Scientist: The target is an MBL fold metallo-hydrolase from Bacteroidales.

Target sequence: MEISDESSLAINDTLIECFDVCSKNVVQTGFRMTFGCGEKLVCLGDESLTEDNLRKIQGCDTLICGAFCRYEDKDTYKPYEKHHHTVRDVAILAEKAKVKNLVLVHSEDDNLEKRQGLYKTEASKYYSGNVFIPVDGERLAF

Starting nanobody, numbered sequentially along its chain: QVQLVESGGGLVQAGGSLRLSCAASGSISDSDYAGWYRQAPGKQRELVAAILSSGKINYADSVKGRFTLSRDNAKNTVYLQMNSLKPEDTAVYYCNVISLGDYWGQGTQVTVSS

The predicted pose of the binder on its target:
Amino acid sequence: MEISDESSLAINDTLIECFDVCSKNVVQTGFRMTFGCGEKLVCLGDESLTEDNLRKIQGCDTLICGAFCRYEDKDTYKPYEKHHHTVRDVAILAEKAKVKNLVLVHSEDDNLEKRQGLYKTEASKYYSGNVFIPVDGERLAF
Amino acid sequence: QVQLVESGGGLVQAGGSLRLSCAASGSISDSDYAGWYRQAPGKQRELVAAILSSGKINYADSVKGRFTLSRDNAKNTVYLQMNSLKPEDTAVYYCNVISLGDYWGQGTQVTVSS
């Protein structure tokens, strides 16, 4: 099934709304899920604080968002030259939007244990909610 | 379209105090991230203190109890009160405000002599 901008789909009690994310040189697809209980989840790529991104995540309980690297490692990984964003950028977006849960994905997998601690430490400088950094196959409960 | 101008830096003896100010050219909202960073020669820029959208204030461990961050939205100004200064606090201090953009000041030098 192919989902494009402004598409919506209902599966049981869950509404899925798809939209384009055009903050980079290429268009990516994000989505918003509204569950039957009224909880909302938004999935984006690695993003930063913009008016458009705030509008997309406004009112959501959980944000799933990518982060290329830590801001503290930007001189090594050069995320901004590659049109990517850091943990700092995503955490600031989640904080401004008052998201309760932030799930960080799309990270370097060098030393997973230290990565989780380092990402949580950086995110906590900018974001006051709950931070999750899952491993592949991990199940999360909110 | 926010310009940030830091002031209040200078030379001070260890144990002394300085108050840094960061005046913004546009309005700063209660929900805007605002903070101070510093960079000593040969070191990476580090967070000193920040106030988050929630109102939570975070301090670096090295400055807790000595530095106090505050802001006055009516004056569009963010302050950093620095007490009990140590030579290790010597750095260029930068103001950072994040609203619908990530804005940085040009920095103000703080030098703490022993």

Every structure here, and every gain, loss or tie, is a computational estimate rather than a measurement.

Would Asp32Gln, Tyr33Asp, Ser53Asn and Ser99Trp be expected to raise or lower binding? In the binder's CDR1, Asp32 forms a salt bridge with the target's Lys96, and Tyr33 rests on its Tyr126. Ser53 in CDR2 contacts target Glu95, and Ser99 in CDR3 grazes target Leu49.

Colleague: Lower it sharply, most likely. The variant has no reliable pose. Giving up both a charge pair and aromatic packing could explain that, but no mutation can be singled out.

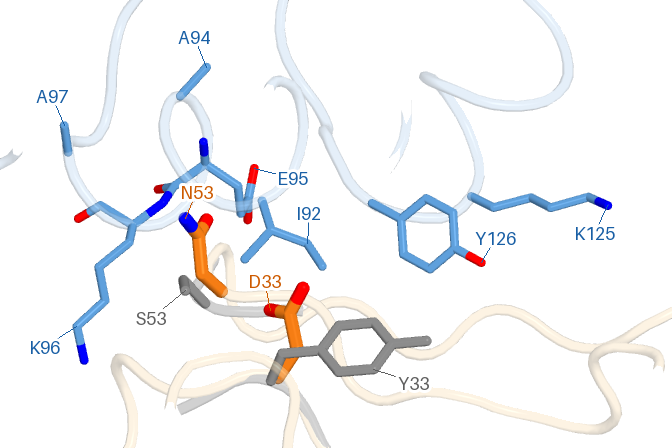
Ser53Asn and Tyr33Asp overlaid on the earlier pose near target Glu95 and Tyr126, with old side chains gray, new ones orange and target residues blue. The close-ups each come from a single predicted structure, whose polar contacts are dashed; the discussion ignores those that don't recur across predictions.

Scientist: In CDR3, Leu100 lies against the target's Thr50 and Glu51, and Asp102 pairs with its Arg88. Is Leu100Ile with Asp102Glu an upgrade or a downgrade?

Colleague: A predicted upgrade, and it becomes the working design. Ile100 packs against Glu51, and Glu102 keeps the salt bridge. The longer acid may reach Arg88 more comfortably, though either mutation could be responsible.

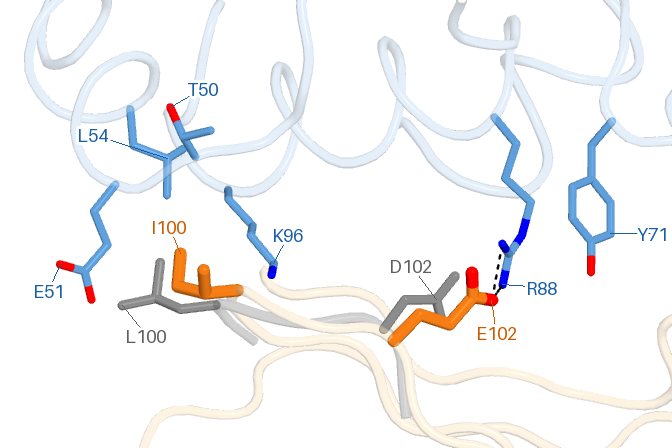
Leu100Ile and Asp102Glu beside target Thr50, Glu51 and Arg88.

Scientist: Can I order Tyr33Asn, Ser53Lys, Asn96Gln and Ile100Arg without worrying about losing binding? Tyr33, Ser53 and Ile100 rest on the target's Tyr126, Glu95 and Glu51 respectively, while Asn96 in CDR3 hydrogen-bonds to its Arg88.

Colleague: No, predicted binding drops steeply, and the pose is uncertain. Positive charges near glutamates sound attractive, but these long side chains may not fit, and the ring at 33 disappears too.

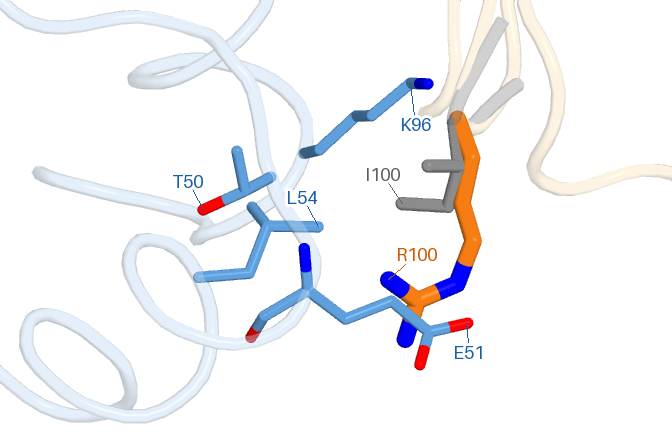
Ile100Arg overlaid on the earlier pose near target Thr50, Glu51 and Leu54.

Scientist: Should I expect a boost from Ile100Asn alone, changing the side chain that lies against target Glu51?

Colleague: No, expect a large decline, with no dependable pose. An amide probably makes a poor substitute for isoleucine's branched, nonpolar packing surface.

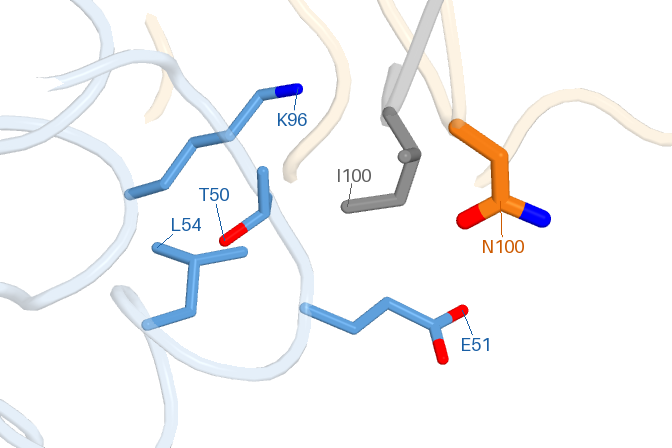
Ile100Asn overlaid on the earlier pose near target Thr50, Glu51 and Leu54.

Scientist: Does combining Tyr33Thr, Leu52Tyr, Ser54Thr and Asn96Val impair binding? Tyr33 meets the target's Tyr126, and Asn96 its Arg88. In CDR2, Leu52 nestles against target Glu95, Tyr126 and Tyr127, while Ser54 hydrogen-bonds to Glu95.

Colleague: Yes, severely in the prediction, which cannot place the binder with confidence. Valine cannot replace asparagine's side-chain hydrogen bond, and tyrosine may crowd position 52, but the causes are entangled.

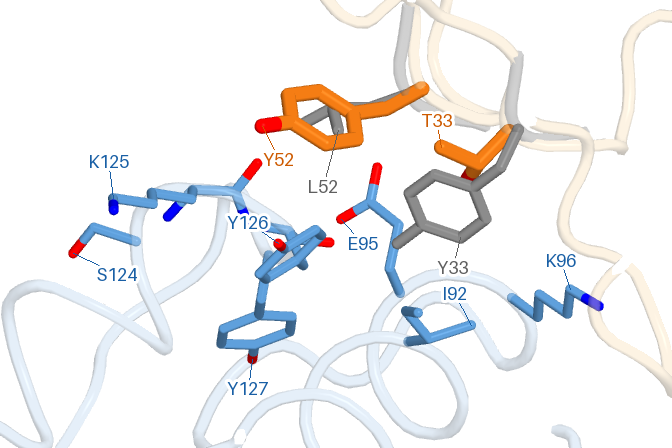
Leu52Tyr and Tyr33Thr overlaid on the earlier pose near target Glu95, Tyr126 and Tyr127.

Scientist: Evaluate Ser54Asp, Asn58Phe, Ser99Gly and Ile100Leu for affinity. Ser54 bonds to the target's Glu95, and Asn58 in CDR2 to the backbone of its Lys125. Ser99 brushes target Leu49, and Ile100 contacts target Glu51.

Colleague: Predicted affinity falls greatly, and no clear pose emerges. Asp54 would put an acid beside an acid, and phenylalanine's ring cannot make Asn58's hydrogen bond. Either might contribute.

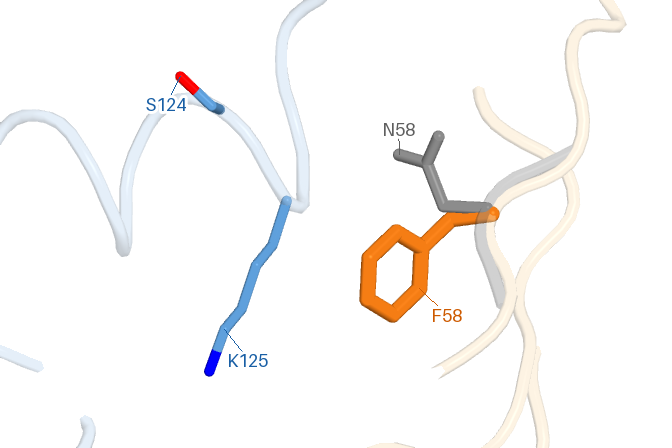
Asn58Phe overlaid on the earlier pose near target Ser124 and Lys125.

Scientist: Would Tyr33Asp, Ile98Met, Ser99Tyr and Glu102Ile be expected to raise or lower binding? Tyr33 packs with the target's Tyr126, and Ile98 in CDR3 with its Ile92. Ser99 skims target Leu49, and Glu102 pairs with target Arg88.

Colleague: Lower it greatly, most likely, with no trustworthy pose. Removing the ring at 33 and the acid at 102 plausibly strips away both packing and charge attraction.

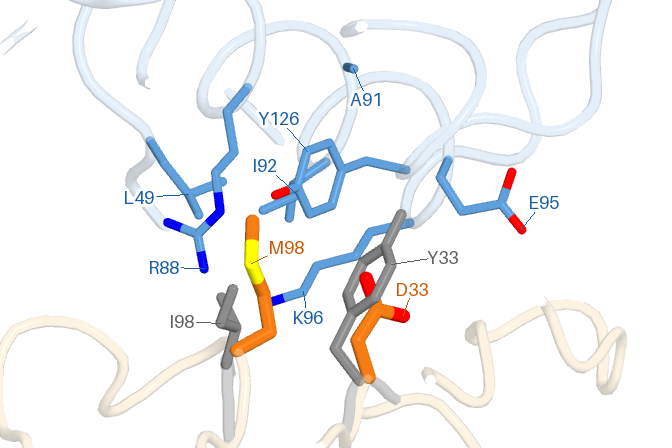
Ile98Met and Tyr33Asp overlaid on the earlier pose near target Arg88, Ile92 and Tyr126.

Scientist: Is Ser29Trp, Ser31Asp, Ile98Arg and Ser99Gly together an upgrade or a downgrade? Ser29 and Ser31 in CDR1 have no lasting target contact in the working design. Ile98 sits on the target's Ile92, and Ser99 grazes its Leu49.

Colleague: An upgrade by prediction, so all of them carry forward. Asp31 forms a salt bridge with target Lys96. Arg98 forms one with target Asp89 and still packs on Ile92, although it approaches the like-charged target Arg88. Gly99 only brushes Lys96, and Trp29 makes no consistent contact. The new charge pairs probably help, but neither is tested alone.

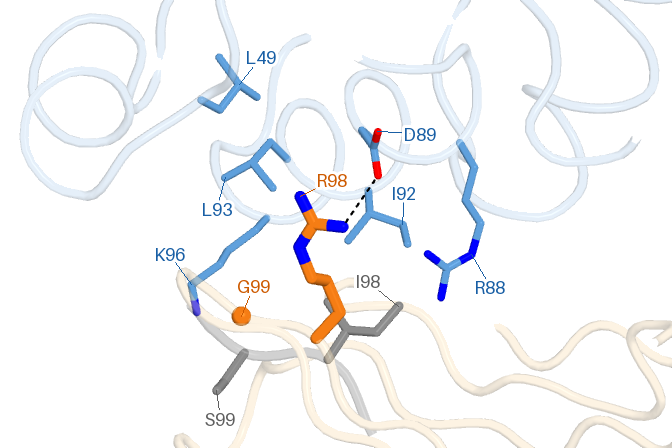
Ile98Arg and Ser99Gly near target Arg88, Asp89, Ile92 and Lys96.

Scientist: Can I order Tyr33Asn with Leu52Ile without losing binding? Tyr33 now spans the target's Ile92 and Tyr126, and Leu52 touches its Glu95, Tyr126 and Tyr127.

Colleague: No, binding likely drops. Asn33 keeps Ile92 but loses Tyr126, and Ile52 loses Tyr127. Binder Ser53 gains a hydrogen bond to Glu95, while binder Asn58 trades its bond to target Ser124's backbone for packing on target Lys125. Thinner coverage of the tyrosines is a plausible cause.

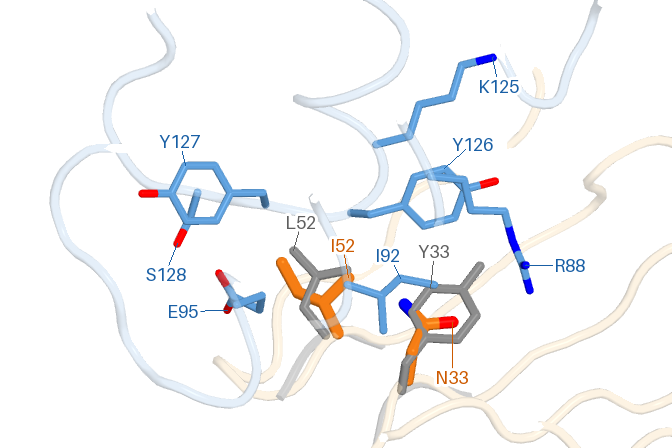
Leu52Ile and Tyr33Asn near target Ile92, Tyr126 and Tyr127.

Scientist: Should I expect Tyr33Asn with Ser53Pro to boost binding? Tyr33 covers the target's Ile92 and Tyr126, and Ser53 lies against its Glu95 and Lys96.

Colleague: No, expect a steep decline. Asn33 again loses Tyr126, Pro53 retains only Glu95, and binder Asn58 again loses its bond to target Ser124. Proline's rigid backbone may suit CDR2 poorly, adding to the cost of the missing ring.

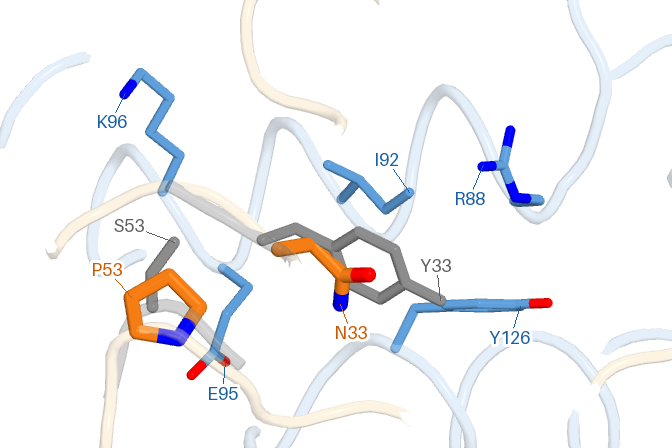
Tyr33Asn and Ser53Pro near target Ile92, Glu95, Lys96 and Tyr126.

Scientist: Does Tyr33Phe, at that same contact with target Ile92 and Tyr126, impair binding?

Colleague: No, predicted binding improves greatly, making this the working design. Phe33 keeps the same partners, so perhaps the ring does the work and the hydroxyl is costly to bury. A like-charge approach between binder Glu102 and target Asp89 disappears, but it also does in the two preceding variants, so the contacts don't fully explain the gain.

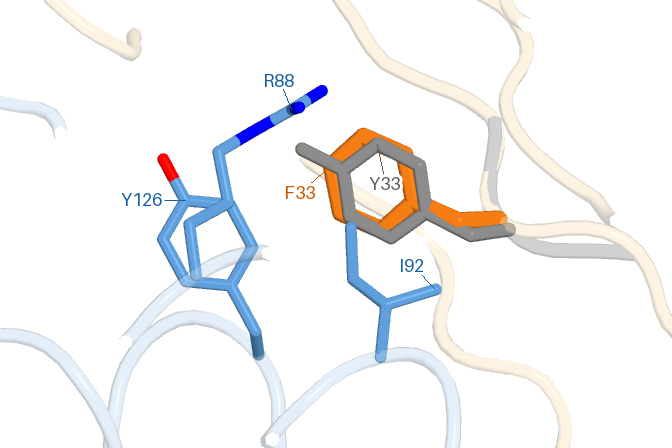
Tyr33Phe beside target Arg88, Ile92 and Tyr126.

Scientist: Evaluate Phe33Lys, which replaces the ring lying on target Ile92 and Tyr126.

Colleague: Predicted affinity decreases sharply, and the pose becomes unreliable. Lysine lacks a flat face and would bring positive charge near target Arg88. Together with the other variants at 33, this suggests the patch favors an aromatic ring.

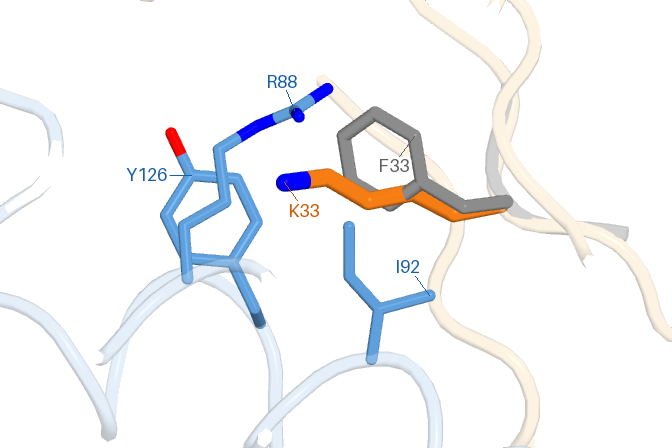
Phe33Lys overlaid on the earlier pose near target Arg88, Ile92 and Tyr126.

Scientist: Ile100 now contacts the target's Thr50, Glu51 and Leu54. Would Ile100Thr be expected to raise or lower binding?

Colleague: Neither; binding would likely stay about the same, and the working design keeps isoleucine. Thr100 only grazes Glu51, so that packing seems dispensable here. Threonine shares isoleucine's branching near the backbone, which asparagine lacks, but Ile100Asn belongs to an earlier design, and the contacts don't settle the difference.

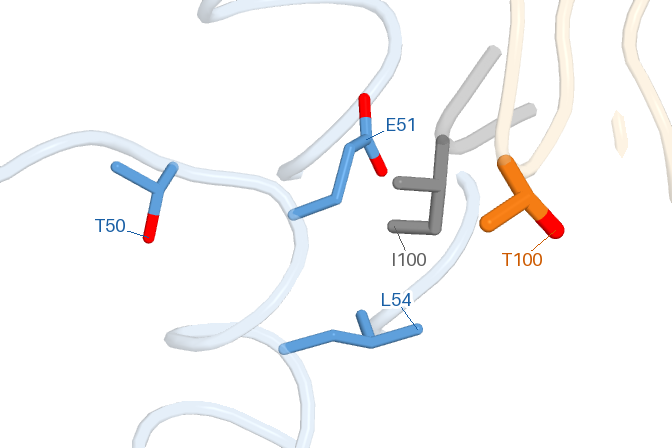
Ile100Thr beside target Thr50, Glu51 and Leu54.

Scientist: Is Asn58Glu with Asn96Asp an upgrade or a downgrade? Asn58 hydrogen-bonds to the backbone of the target's Ser124 and Lys125, and Asn96 to its Arg88.

Colleague: A large predicted downgrade, without a convincing pose. Asp96 might seem suited to arginine, but Glu58 cannot donate a side-chain hydrogen bond to backbone oxygens. Their separate effects are unknown.

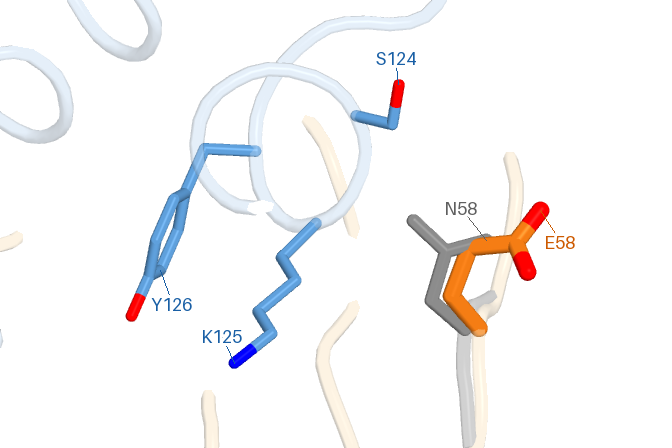
Asn58Glu overlaid on the earlier pose near target Ser124, Lys125 and Tyr126.

Scientist: Can I order Asn58Val alone without losing binding? It changes that same link to the backbone of target Ser124 and Lys125.

Colleague: No, binding likely drops heavily, and the pose is again uncertain. Valine, phenylalanine and glutamate all lack asparagine's hydrogen-bond donor, so the amide probably anchors this part of the interface.

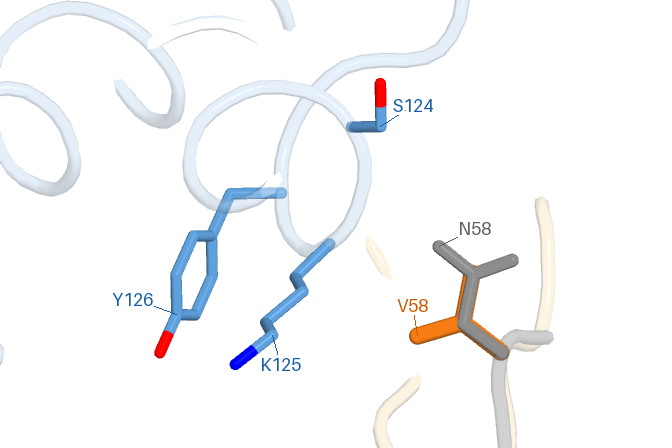
Asn58Val overlaid on the earlier pose near target Ser124, Lys125 and Tyr126.

Scientist: Should I expect a boost from Leu52Tyr, Ser53His, Lys56Arg and Arg98Leu? Leu52 meets the target's Glu95, Tyr126 and Tyr127, and Ser53 its Glu95. Lys56 in CDR2 skims target Ser128, while Arg98 pairs with target Asp89 and rests on target Ile92.

Colleague: No, expect a large decline and no well-defined pose. Leucine at 98 cannot keep the salt bridge, and rings at 52 and 53 may overcrowd CDR2, though the blame cannot be divided.

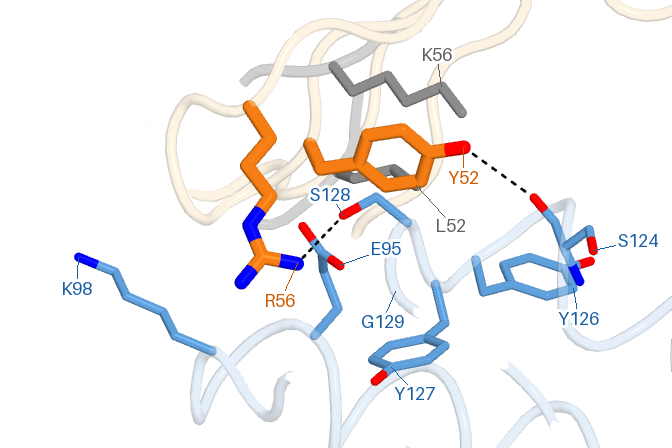
Leu52Tyr and Lys56Arg near target Glu95, Tyr126, Tyr127 and Ser128.

Scientist: Which design comes out best overall?

Colleague: The one carrying Ser29Trp, Ser31Asp, Tyr33Phe, Ile98Arg, Ser99Gly, Leu100Ile and Asp102Glu. It is predicted to bind far better than the start, with a confidently modelled interface.

Its sequence is: QVQLVESGGGLVQAGGSLRLSCAASGSIWDDDFAGWYRQAPGKQRELVAAILSSGKINYADSVKGRFTLSRDNAKNTVYLQMNSLKPEDTAVYYCNVRGIGEYWGQGTQVTVSS

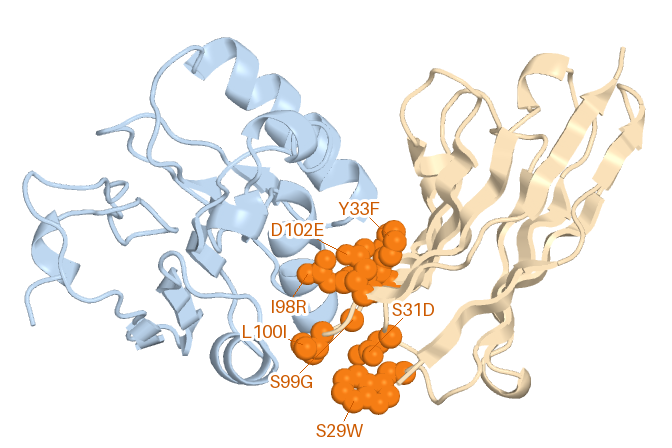
The whole final complex, with the target pale blue, the binder pale orange and side chains that differ from the start as orange spheres.

Scientist: What does this target want from a binder?

Colleague: The predictions favor nonpolar cover for the target's Ile92, Tyr126 and Tyr127, supplied by phenylalanine at binder position 33 and leucine at 52. The binder's framework adds Leu47 against target Lys125 and Tyr126, and Tyr37 bonding to target Arg88 and Tyr126, though neither is varied.

Around that core, they favor matched charges: binder acids at 31 and 32 for target Lys96, glutamate at 102 for target Arg88, and arginine at 98 for target Asp89. They also keep binder Asn58 for the target backbone at Ser124 and Lys125, Asn96 for target Arg88, and small serines at 53 and 54 beside target Glu95. Position 100 takes isoleucine or threonine.

The clearest things to avoid, from single mutations, are lysine at 33, valine at 58 and asparagine at 100. Other nonaromatic residues at 33, bulkier ones in CDR2 and the removal of salt bridges also look unfavorable, but that evidence comes from combined mutations.